# Nanobody variants against a Pseudonocardiaceae carrier domain-containing protein

Target sequence: MTTNEAVDSVADSEVATRISAYVETKAKAAVAHDTDLAEAGILTSMVAMEMVVFLESAFEISIIGRDLKMDNFRTVNTMAALVTRLRETAADA

Starting nanobody (the binder), numbered sequentially rather than by an antibody scheme: QVQLVESGGGLVQAGGSLRLSCTASGRTFSTAVMAWFRQAPGKERDRVSAISKSGSNTWYHDSVKGRFTISRDNAKNTVYLQMNSLKPEDTAVYYCAALYWDGDGIFDATTYWGQGTQVTVSS

Modelled complex:
């Protein structure tokens, strides 16, 4: 767990950077990695759909069921954690 | 079903001011995040400003910080955008948006849009 967290932390940093770049194309502004995207008015219903598609395509993951919880998409950081977790789950399958 | 009616647009000279209003009906206003977007001819619709449910948190596009102020009056079901020091680049159709979440899923986000109000800033 600890060793995997260290590797995932580096990957999360690179993953977070890619997610942040995408979010900033939608916000047309710099967005901190801990900004609440819903409160900032970024997560419109259209952006919500686009975000799920982006994450699935960019990171070759599938986001279904309980993973579609809003809390997983609230910030760049939580999306990076979601992506990392789903990549590990897919590798174990 | 939510209805949003914008008002307050018009023609104004550069350096002037306008105040936009958006009155909402159909759902509880105090549970929505409210936002203003704008769309100039040939451009994508851009977020200008947003305000939290209680009004305690606000966000501004960098190009309007210091010039625009968003506010809301939950008793009147109304969100406002005070636009000062207007520039020709602010010319656009301005849209009110109401963002609701009807559950804890990402697709439970519902966004309602007004019909828009034209703002034209002449040089």
């Amino acid at each position: 767990m600890t060793t995997n967290e260290a590797v995932d932390s580096v990957a999360d940093s690179e993953v977070a950077t890619r997610i942040s770049a995408y979010v900033e194309t939608k916000a047309k502004a710099a967005v901190a990695h801990d900004t609440d995207l819903a409160e900032a008015g970024i997560l419109t219903s259209m952006v919500a759909m686009e975000m799920v598609v982006f994450l699935e395509s960019a990171f070759e993951i599938s986001i279904i069921g309980r993973d579609l919880k809003m809390d997983n998409f609230r910030t760049v950081n939580t999306m990076a954690a979601l992506v990392t977790r789903l990549r590990e789950t897919a590798a174990d399958a | 079903q939510v209805q949003l009616v914008e008002s307050g647009g018009g023609l104004v000279q550069a350096g002037g001011s306008l105040r936009l209003s958006c009155t909402a009906s159909g759902r509880t206003f105090s549970t929505a995040v409210m936002a203003w977007f704008r769309q100039a001819p040939g451009k994508e619709r851009d977020r200008v400003s947003a305000i939290s449910k209680s009004g305690s948190n606000t966000w501004y596009h960098d190009s309007v910080k210091g010039r625009f102020t968003i506010s809301r009056d939950n008793a009147k079901n109304t969100v406002y955008l005070q636009m000062n020091s207007l520039k020709p680049e602010d010319t656009a159709v301005y849209y009110c948006a109401a963002l609701y979440w009807d559950g804890d899923g990402i697709f439970d986000a519902t966004t309602y849009w007004g019909q828009g109000t034209q703002v034209t800033v002449s040089s």

All structures and binding changes here are computed predictions, not measurements.

## Variant 1

Before aspartate in place of the binder's Leu99 goes on the order sheet, should we expect it to hurt binding?

Prediction: Yes, binding suffers badly. Leu99, in CDR3, rests against the target's Gly41 and Thr44, and with aspartate no reliable complex emerges. Burying a charge against this loop is probably costly. The starting design remains the current lead.

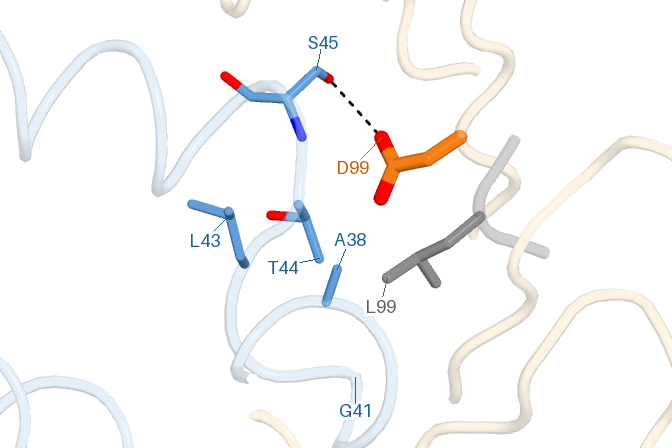
Aspartate in place of Leu99 near the target's Gly41 and Thr44, with the old side chain gray, the new one orange and target residues blue. These views use one predicted model apiece and draw its polar contacts as dashes; a bond that most other predictions lack is treated as absent in the text.

## Variant 2

Might a variant with tryptophan in place of Ile106 and leucine in place of Phe107, both in CDR3, be expected to bind more poorly?

Prediction: Yes, far more poorly. In the current lead, these residues cover a hydrophobic patch on the target: Ile106 meets Ala48, Leu68 and Phe73, and Phe107 meets Met49, Val52 and Leu68. The variant has no dependable placement. Tryptophan may be too bulky, but the two effects cannot be separated.

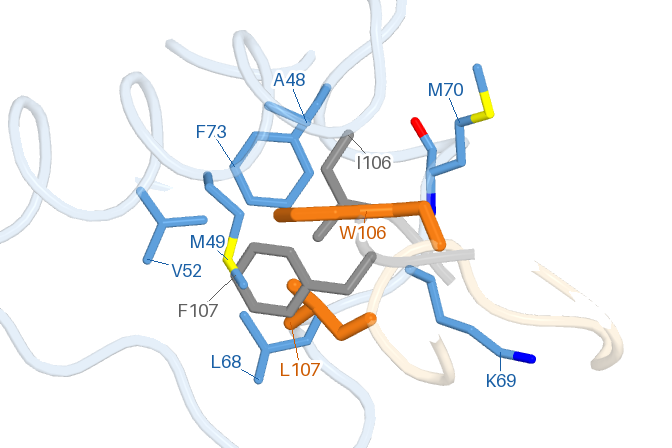
Tryptophan at 106 and leucine at 107, with the target's Ala48, Met49, Val52, Leu68 and Phe73.

## Variant 3

What does asparagine in place of the binder's Lys53, in CDR2, do to binding?

Prediction: It weakens binding. Lys53 has no consistent partner. Asn53 hydrogen-bonds to the backbone of the target's Met46 and touches its Glu50, but the nanobody now sits differently. The new contacts evidently do not make up for leaving the original arrangement.

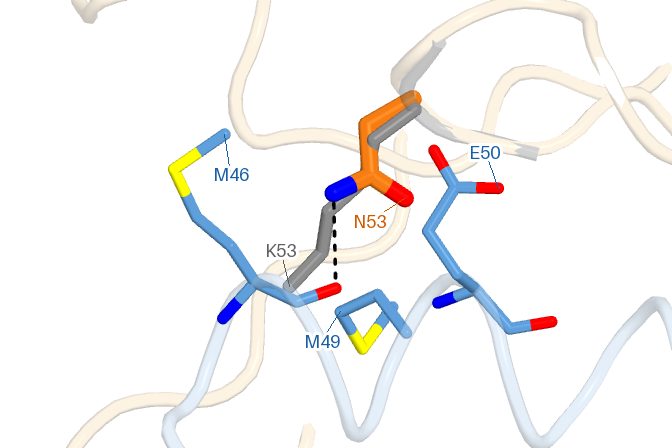
Asparagine in place of Lys53 by the target's Met46 and Glu50, with the old binder laid onto the new pose.

## Variant 4

Do asparagine in place of Thr110 and histidine in place of Thr111, both in CDR3, weaken the interaction?

Prediction: Yes, they weaken it. Position 110 only grazes the target's Ser45 either way. Thr111 hydrogen-bonds to the backbone of that serine, whereas His111 leans on the target's Thr44 instead. The lost bond is a plausible cause, though neither substitution is tested alone.

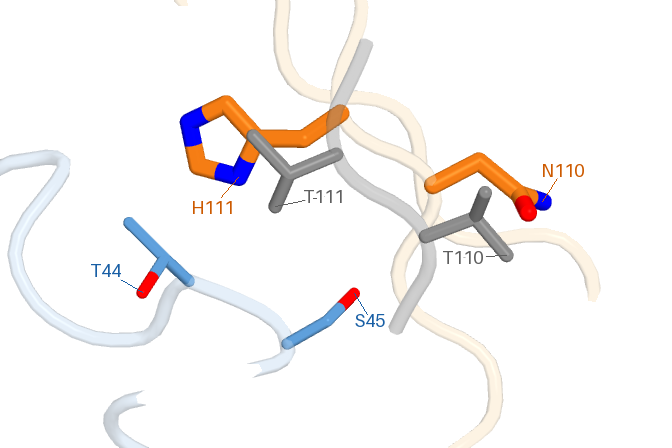
Asparagine at 110 and histidine at 111, with the target's Thr44 and Ser45.

## Variant 5

Does valine in place of Ala109, in CDR3, weaken or strengthen binding?

Prediction: It strengthens binding. Ala109 hardly reaches the target's Leu43 and Ser45. Val109 packs against the target's Thr44, and its backbone hydrogen-bonds to Ser45. The slightly larger nonpolar side chain probably fills spare room and steadies the loop. This variant becomes the current lead.

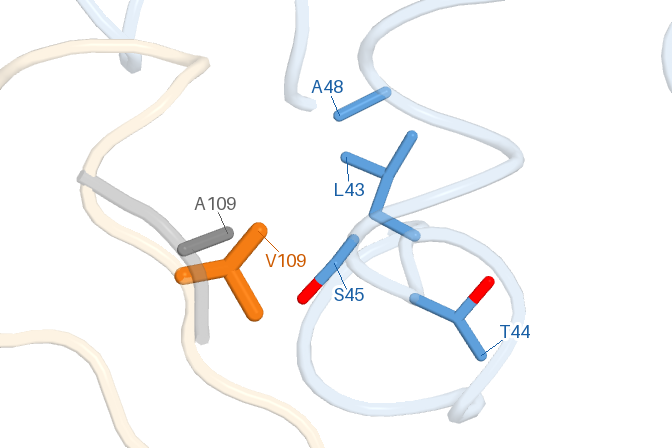
Valine in place of Ala109, with the target's Leu43, Thr44, Ser45 and Ala48.

## Variant 6

Before we order tyrosine in place of the binder's Ile106, is it likely to hurt binding?

Prediction: Yes, severely. In the current lead, Ile106 nestles among the target's Leu43, Ala48, Val52, Leu68 and Phe73 and forms a backbone-to-backbone hydrogen bond with Leu68. Tyrosine alone is enough to leave the model without a credible complex, suggesting that this pocket cannot take a large ring with a polar tip.

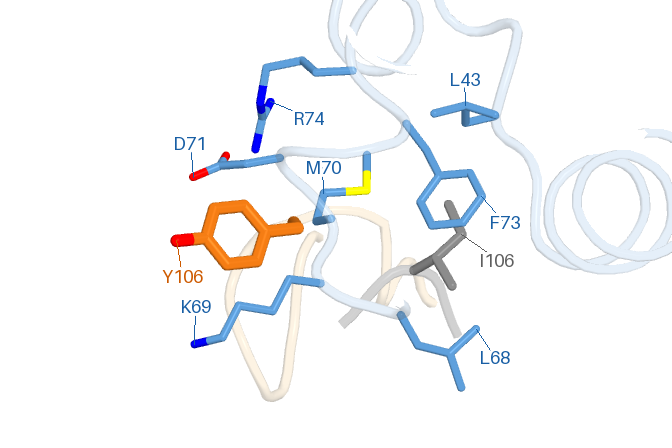
Tyrosine in place of Ile106, laid onto the earlier design's pose near the target's Leu43, Leu68 and Phe73.

## Variant 7

Would tyrosine in place of Trp101 and aspartate in place of Thr111, both in CDR3, be expected to give poorer binding?

Prediction: No, binding should improve. Trp101 touches only the target's Ala38. Tyr101 packs against Ala38, Leu43 and Met70 and hydrogen-bonds to the backbones of the first two, so its hydroxyl appears useful. Asp111, like the threonine, bonds to the backbone and side chain of the target's Ser45, at the start of a helix, where negative charge is often welcome. Either substitution may account for the gain, and both enter the current lead.

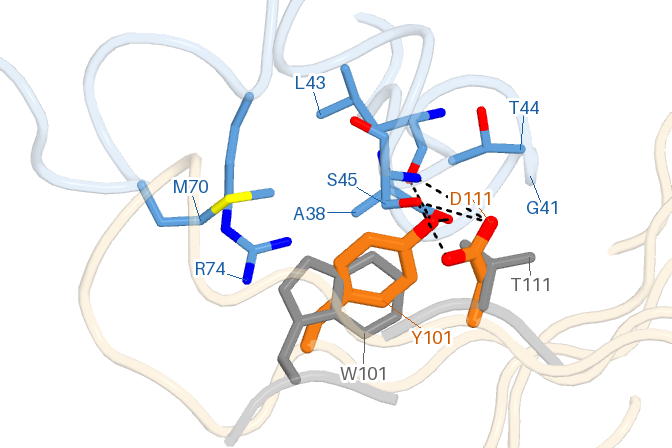
Tyrosine at 101 and aspartate at 111, with the target's Ala38, Leu43, Ser45 and Met70.

## Variant 8

What happens to binding with isoleucine in place of both Tyr101 and Phe107 in the binder?

Prediction: It weakens sharply, and no trustworthy pose is found. Isoleucine cannot supply the hydroxyl that Tyr101 offers the target's backbone, and it has less reach than Phe107 toward the target's Met49, Val52 and Leu68. Either change could be responsible.

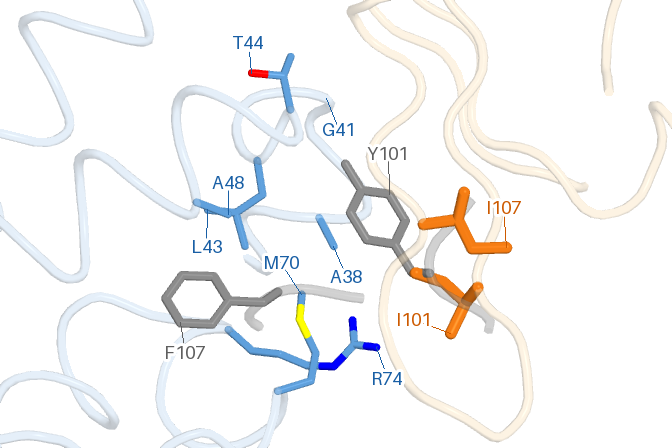
Isoleucine at 101 and 107, laid onto the earlier design's pose near the target's Ala38, Leu43 and Met70.

## Variant 9

Is the interaction weakened by glycine in place of Asp102, glutamate in place of Asp104, aspartate in place of Gly105 and tyrosine in place of Ile106, all in CDR3?

Prediction: Yes, greatly, with no convincing complex. In the current lead, Asp102 has no regular partner, Asp104 pairs backbones with the target's Met70, and Gly105 skims the target's Leu68 to Met70. Tyrosine at 106 is disruptive by itself in variant 6, so little can be learned about the other three.

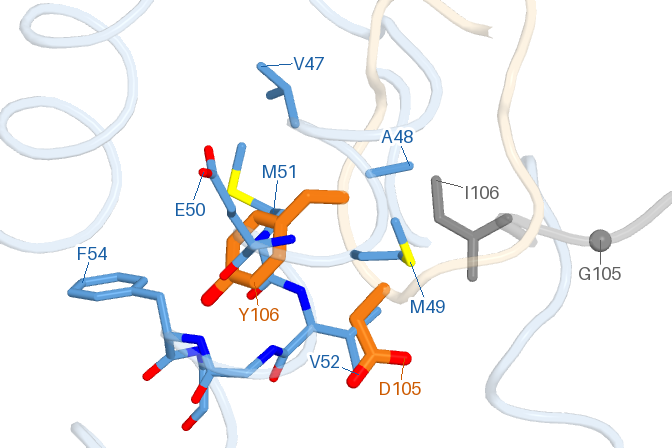
Aspartate at 105 and tyrosine at 106, laid onto the earlier design's pose, with the target's Val47 through Leu55.

## Variant 10

Take isoleucine in place of the binder's Val33, valine in place of Trp59, aspartate in place of Tyr101 and glycine in place of Ile106. Does binding weaken or strengthen?

Prediction: It weakens drastically, and the nanobody finds no settled position. In the current lead, Val33 (CDR1) and Trp59 (CDR2) lie against the target's Glu39, with Trp59 also covering Ala40. Shrinking Trp59, putting a charge at 101 and emptying the pocket at 106 probably remove packing at several sites together.

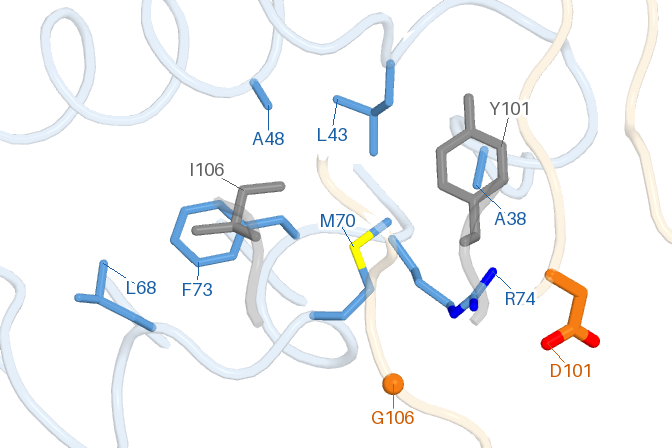
Aspartate at 101 and glycine at 106, laid onto the earlier design's pose near the target's Ala38, Leu43, Leu68 and Phe73.

## Variant 11

Before asparagine in place of the binder's Leu99 is ordered, should we expect binding to suffer?

Prediction: Yes, heavily. Leu99 packs against the target's Gly41, while Asn99 merely brushes Gly41 and Thr44, and the binder's Tyr101 loses touch with the target's Leu43. Since neutral asparagine fares badly too, the trouble with aspartate is probably polarity as well as charge.

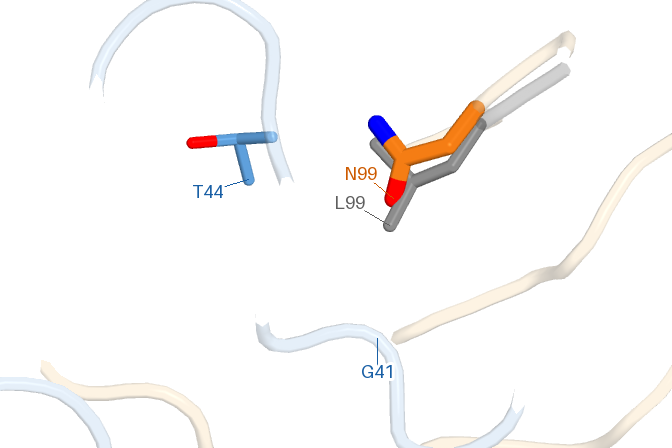
Asparagine in place of Leu99, with the target's Gly41 and Thr44.

## Variant 12

Might the binder hold the target more poorly with histidine in place of Ala50, in CDR2, and leucine in place of Ile106?

Prediction: Yes, much poorer binding is expected. Leu106 keeps most of the pocket contacts, trading the target's Val52 for Leu43. His50 hydrogen-bonds to the backbone of the target's Ala40, which alanine scarcely reaches, but the binder's Arg47 loses its own bond there. Crowding is possible, although the contacts do not explain so large a drop.

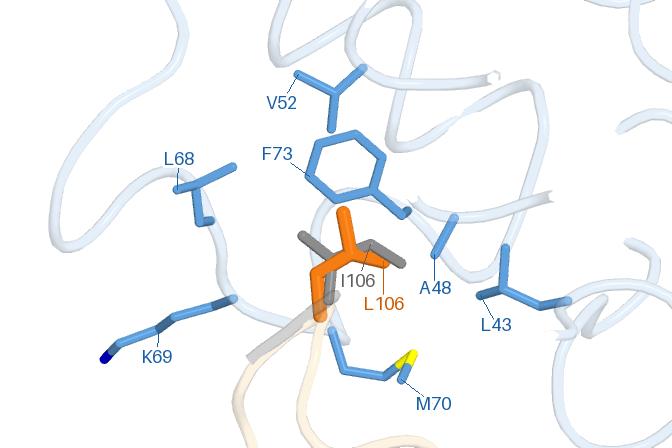
Leucine in place of Ile106, with the target's Leu43, Ala48, Val52, Leu68 and Phe73.

## Variant 13

What do leucine in place of Tyr101, lysine in place of Gly105, leucine in place of Ile106 and tyrosine in place of Val109 do to binding?

Prediction: They weaken it greatly. The nanobody adopts another pose, with Leu101 on the target's Ser45 and Met49, Tyr109 on its Ile64, and Lys105 without a lasting partner. Leu106 retains only the target's Met70. CDR3 has lost its original fit, and no single substitution can be blamed.

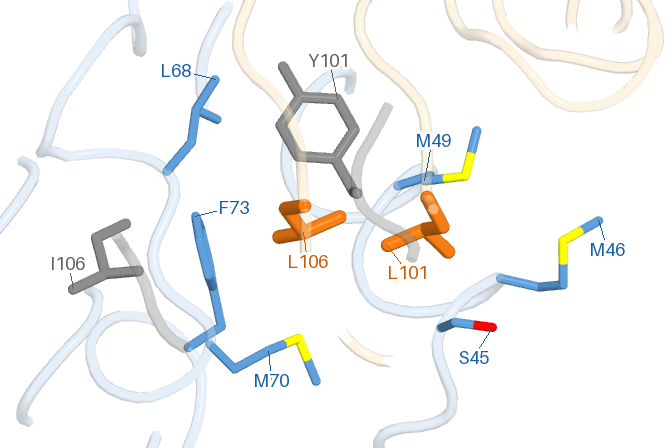
Leucine at 101 and 106 near the target's Ser45, Met49 and Met70, with the old binder laid onto the new pose.

## Variant 14

Does isoleucine in place of the binder's Leu99 weaken the interaction?

Prediction: No, it is essentially unaffected. Ile99 sits against the target's Gly41 just as leucine does. Set beside aspartate and asparagine, this suggests that nonpolar character matters more here than exact branching. The current lead keeps Leu99.

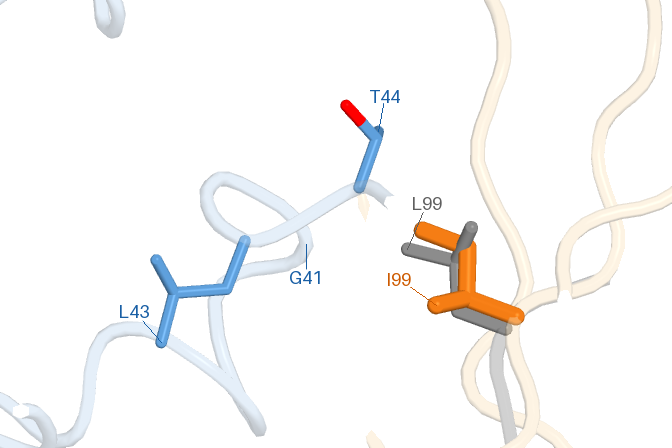
Isoleucine in place of Leu99, with the target's Gly41, Leu43 and Thr44.

## Variant 15

Does binding weaken or strengthen with leucine in place of the binder's Val33, arginine in place of Asp104, aspartate in place of Gly105 and tyrosine in place of Ile106?

Prediction: It weakens considerably. Leu33 still meets the target's Glu39, and position 105 stays peripheral. However, Arg104 loses the backbone bond to the target's Met70, and Tyr106 only skirts Leu68 and Met70, while the binder's Phe107 takes over the backbone bond to Leu68. The loop seems to slip, consistent with tyrosine fitting the pocket poorly.

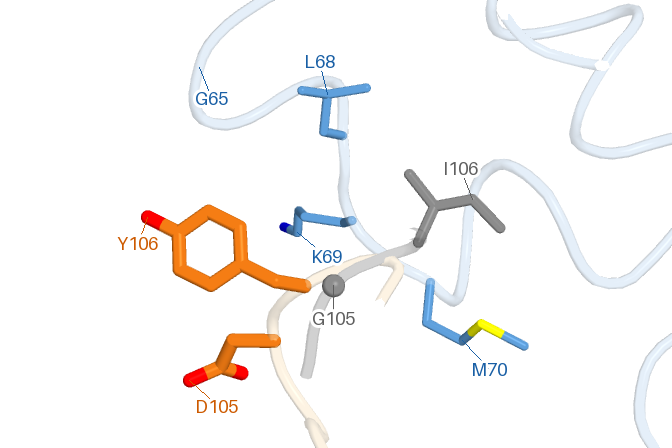
Aspartate at 105 and tyrosine at 106 near the target's Leu68, Lys69 and Met70, with the old binder laid onto the new pose.

## Variant 16

Before ordering lysine in place of the binder's Trp59, arginine in place of Tyr101, proline in place of Ile106 and glutamine in place of Phe107, should we expect them to hurt binding?

Prediction: Yes, severely, and no reliable pose remains. Three aromatic contact residues become charged or polar. Proline also lacks a backbone NH, which could prevent the pairing of position 106 with the target's Leu68. Their separate costs are unknown.

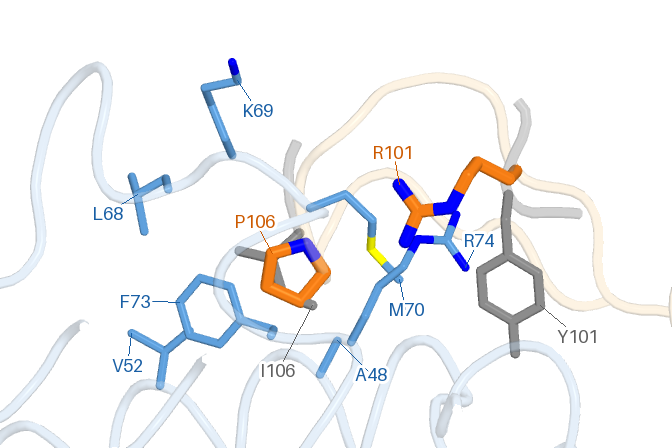
Arginine at 101 and proline at 106, laid onto the earlier design's pose near the target's Leu68, Met70, Phe73 and Arg74.

## Variant 17

Might serine in place of the binder's Ala50 and histidine in place of Val109 be expected to give poorer binding?

Prediction: Yes, poorer binding is expected. Both add hydrogen bonds to the target's backbone, Ser50 at Ala40 and His109 at Leu43. Yet position 109 loses the target's Met70, Ile106 loses Val52 and Met70, and Tyr101 loses Leu43. The new bonds apparently do not repay the lost hydrophobic packing.

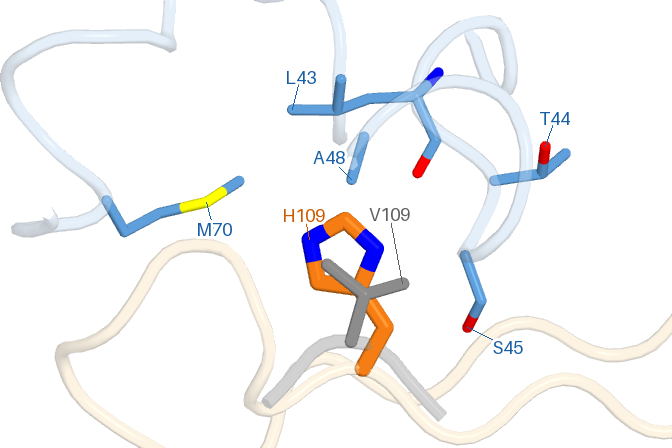
Histidine in place of Val109, with the target's Leu43, Thr44, Ser45 and Met70.

## Variant 18

What do serine in place of the binder's Asn57, phenylalanine in place of Trp59, serine in place of Gly105 and tyrosine in place of Phe107 do to binding?

Prediction: They strengthen it. In CDR2, Ser57 reaches the target's Glu39, as asparagine does not, and the binder's Ser52 joins it. Phe59 preserves the contacts with the target's Glu39 and Ala40, Tyr107 preserves those with Met49, Val52 and Leu68, and Ser105 stays peripheral. Tyr101 gives up its bond to the target's Ala38. A closer fit around Glu39 may help, but no substitution is isolated. All four enter the current lead.

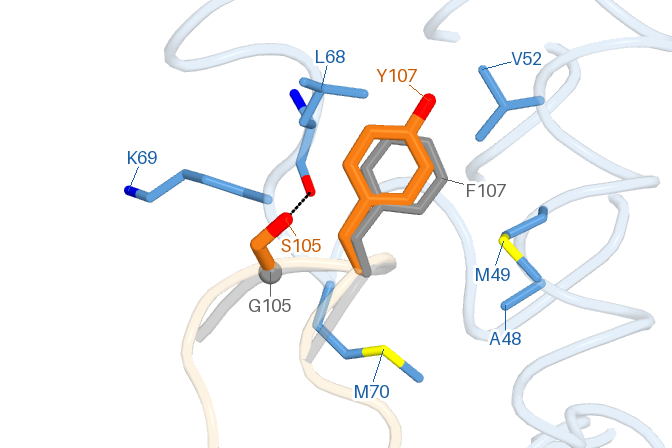
Serine at 105 and tyrosine at 107, with the target's Met49, Val52, Leu68 and Lys69.

## Variant 19

Do alanine in place of the binder's Ser105 and asparagine in place of Tyr107 weaken the interaction?

Prediction: No, it holds about steady. Asn107 abandons the ring's contacts with the target's Met49, Val52 and Leu68, while Ala105 now packs against Leu68. Alanine may compensate, or the ring may matter less than its contacts suggest. The current lead is unchanged.

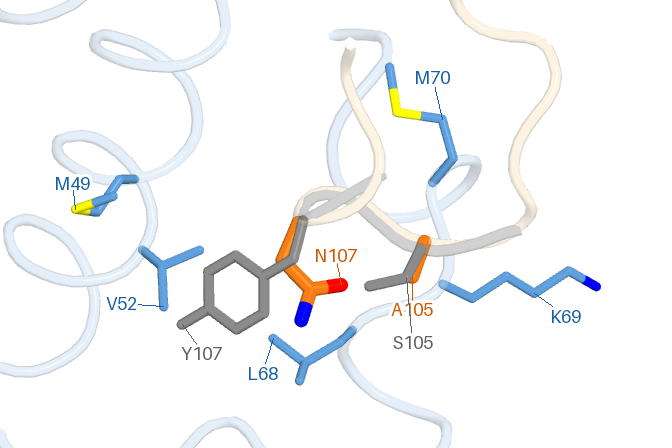
Alanine at 105 and asparagine at 107, with the target's Met49, Val52 and Leu68.

## The final design and what the target wants

The best design is variant 18, with a confidently modelled interface and far better predicted binding than the starting nanobody. It carries Ser57, Phe59, Tyr101, Ser105, Tyr107, Val109 and Asp111.

Final sequence: QVQLVESGGGLVQAGGSLRLSCTASGRTFSTAVMAWFRQAPGKERDRVSAISKSGSSTFYHDSVKGRFTISRDNAKNTVYLQMNSLKPEDTAVYYCAALYYDGDSIYDVTDYWGQGTQVTVSS

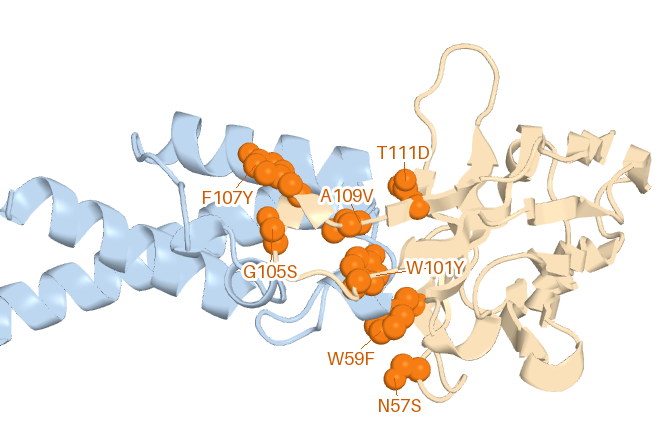
The whole final complex, with the target pale blue, the binder pale orange and side chains that differ from the start as orange spheres.

The predictions favor an interface carried by CDR3. Ile106 fills the target's pocket of Ala48, Val52, Leu68, Met70 and Phe73, held by backbone bonds from binder positions 104 and 106. Every variant replacing it fares much worse, though only tyrosine is tested alone. Position 99 wants leucine or isoleucine against the target's Gly41, and 109 suits compact, nonpolar valine. Tyr101 and Asp111, favored as a pair, hydrogen-bond to the target's Leu43 and Ser45 respectively. Position 107 accepts phenylalanine or tyrosine, and even asparagine alongside Ala105.

Outside CDR3, the favored design places Val33, small serines and an aromatic residue at 59 against the target's Glu39. Framework residues contribute too: Asp46 forms a salt bridge with the target's Lys28, and Arg47 bonds to the backbone of its Ala27 and Ala40.

The predictions argue against polar side chains at binder position 99, large rings at 106, asparagine at 53, and new hydrogen bonds that come at the expense of existing packing.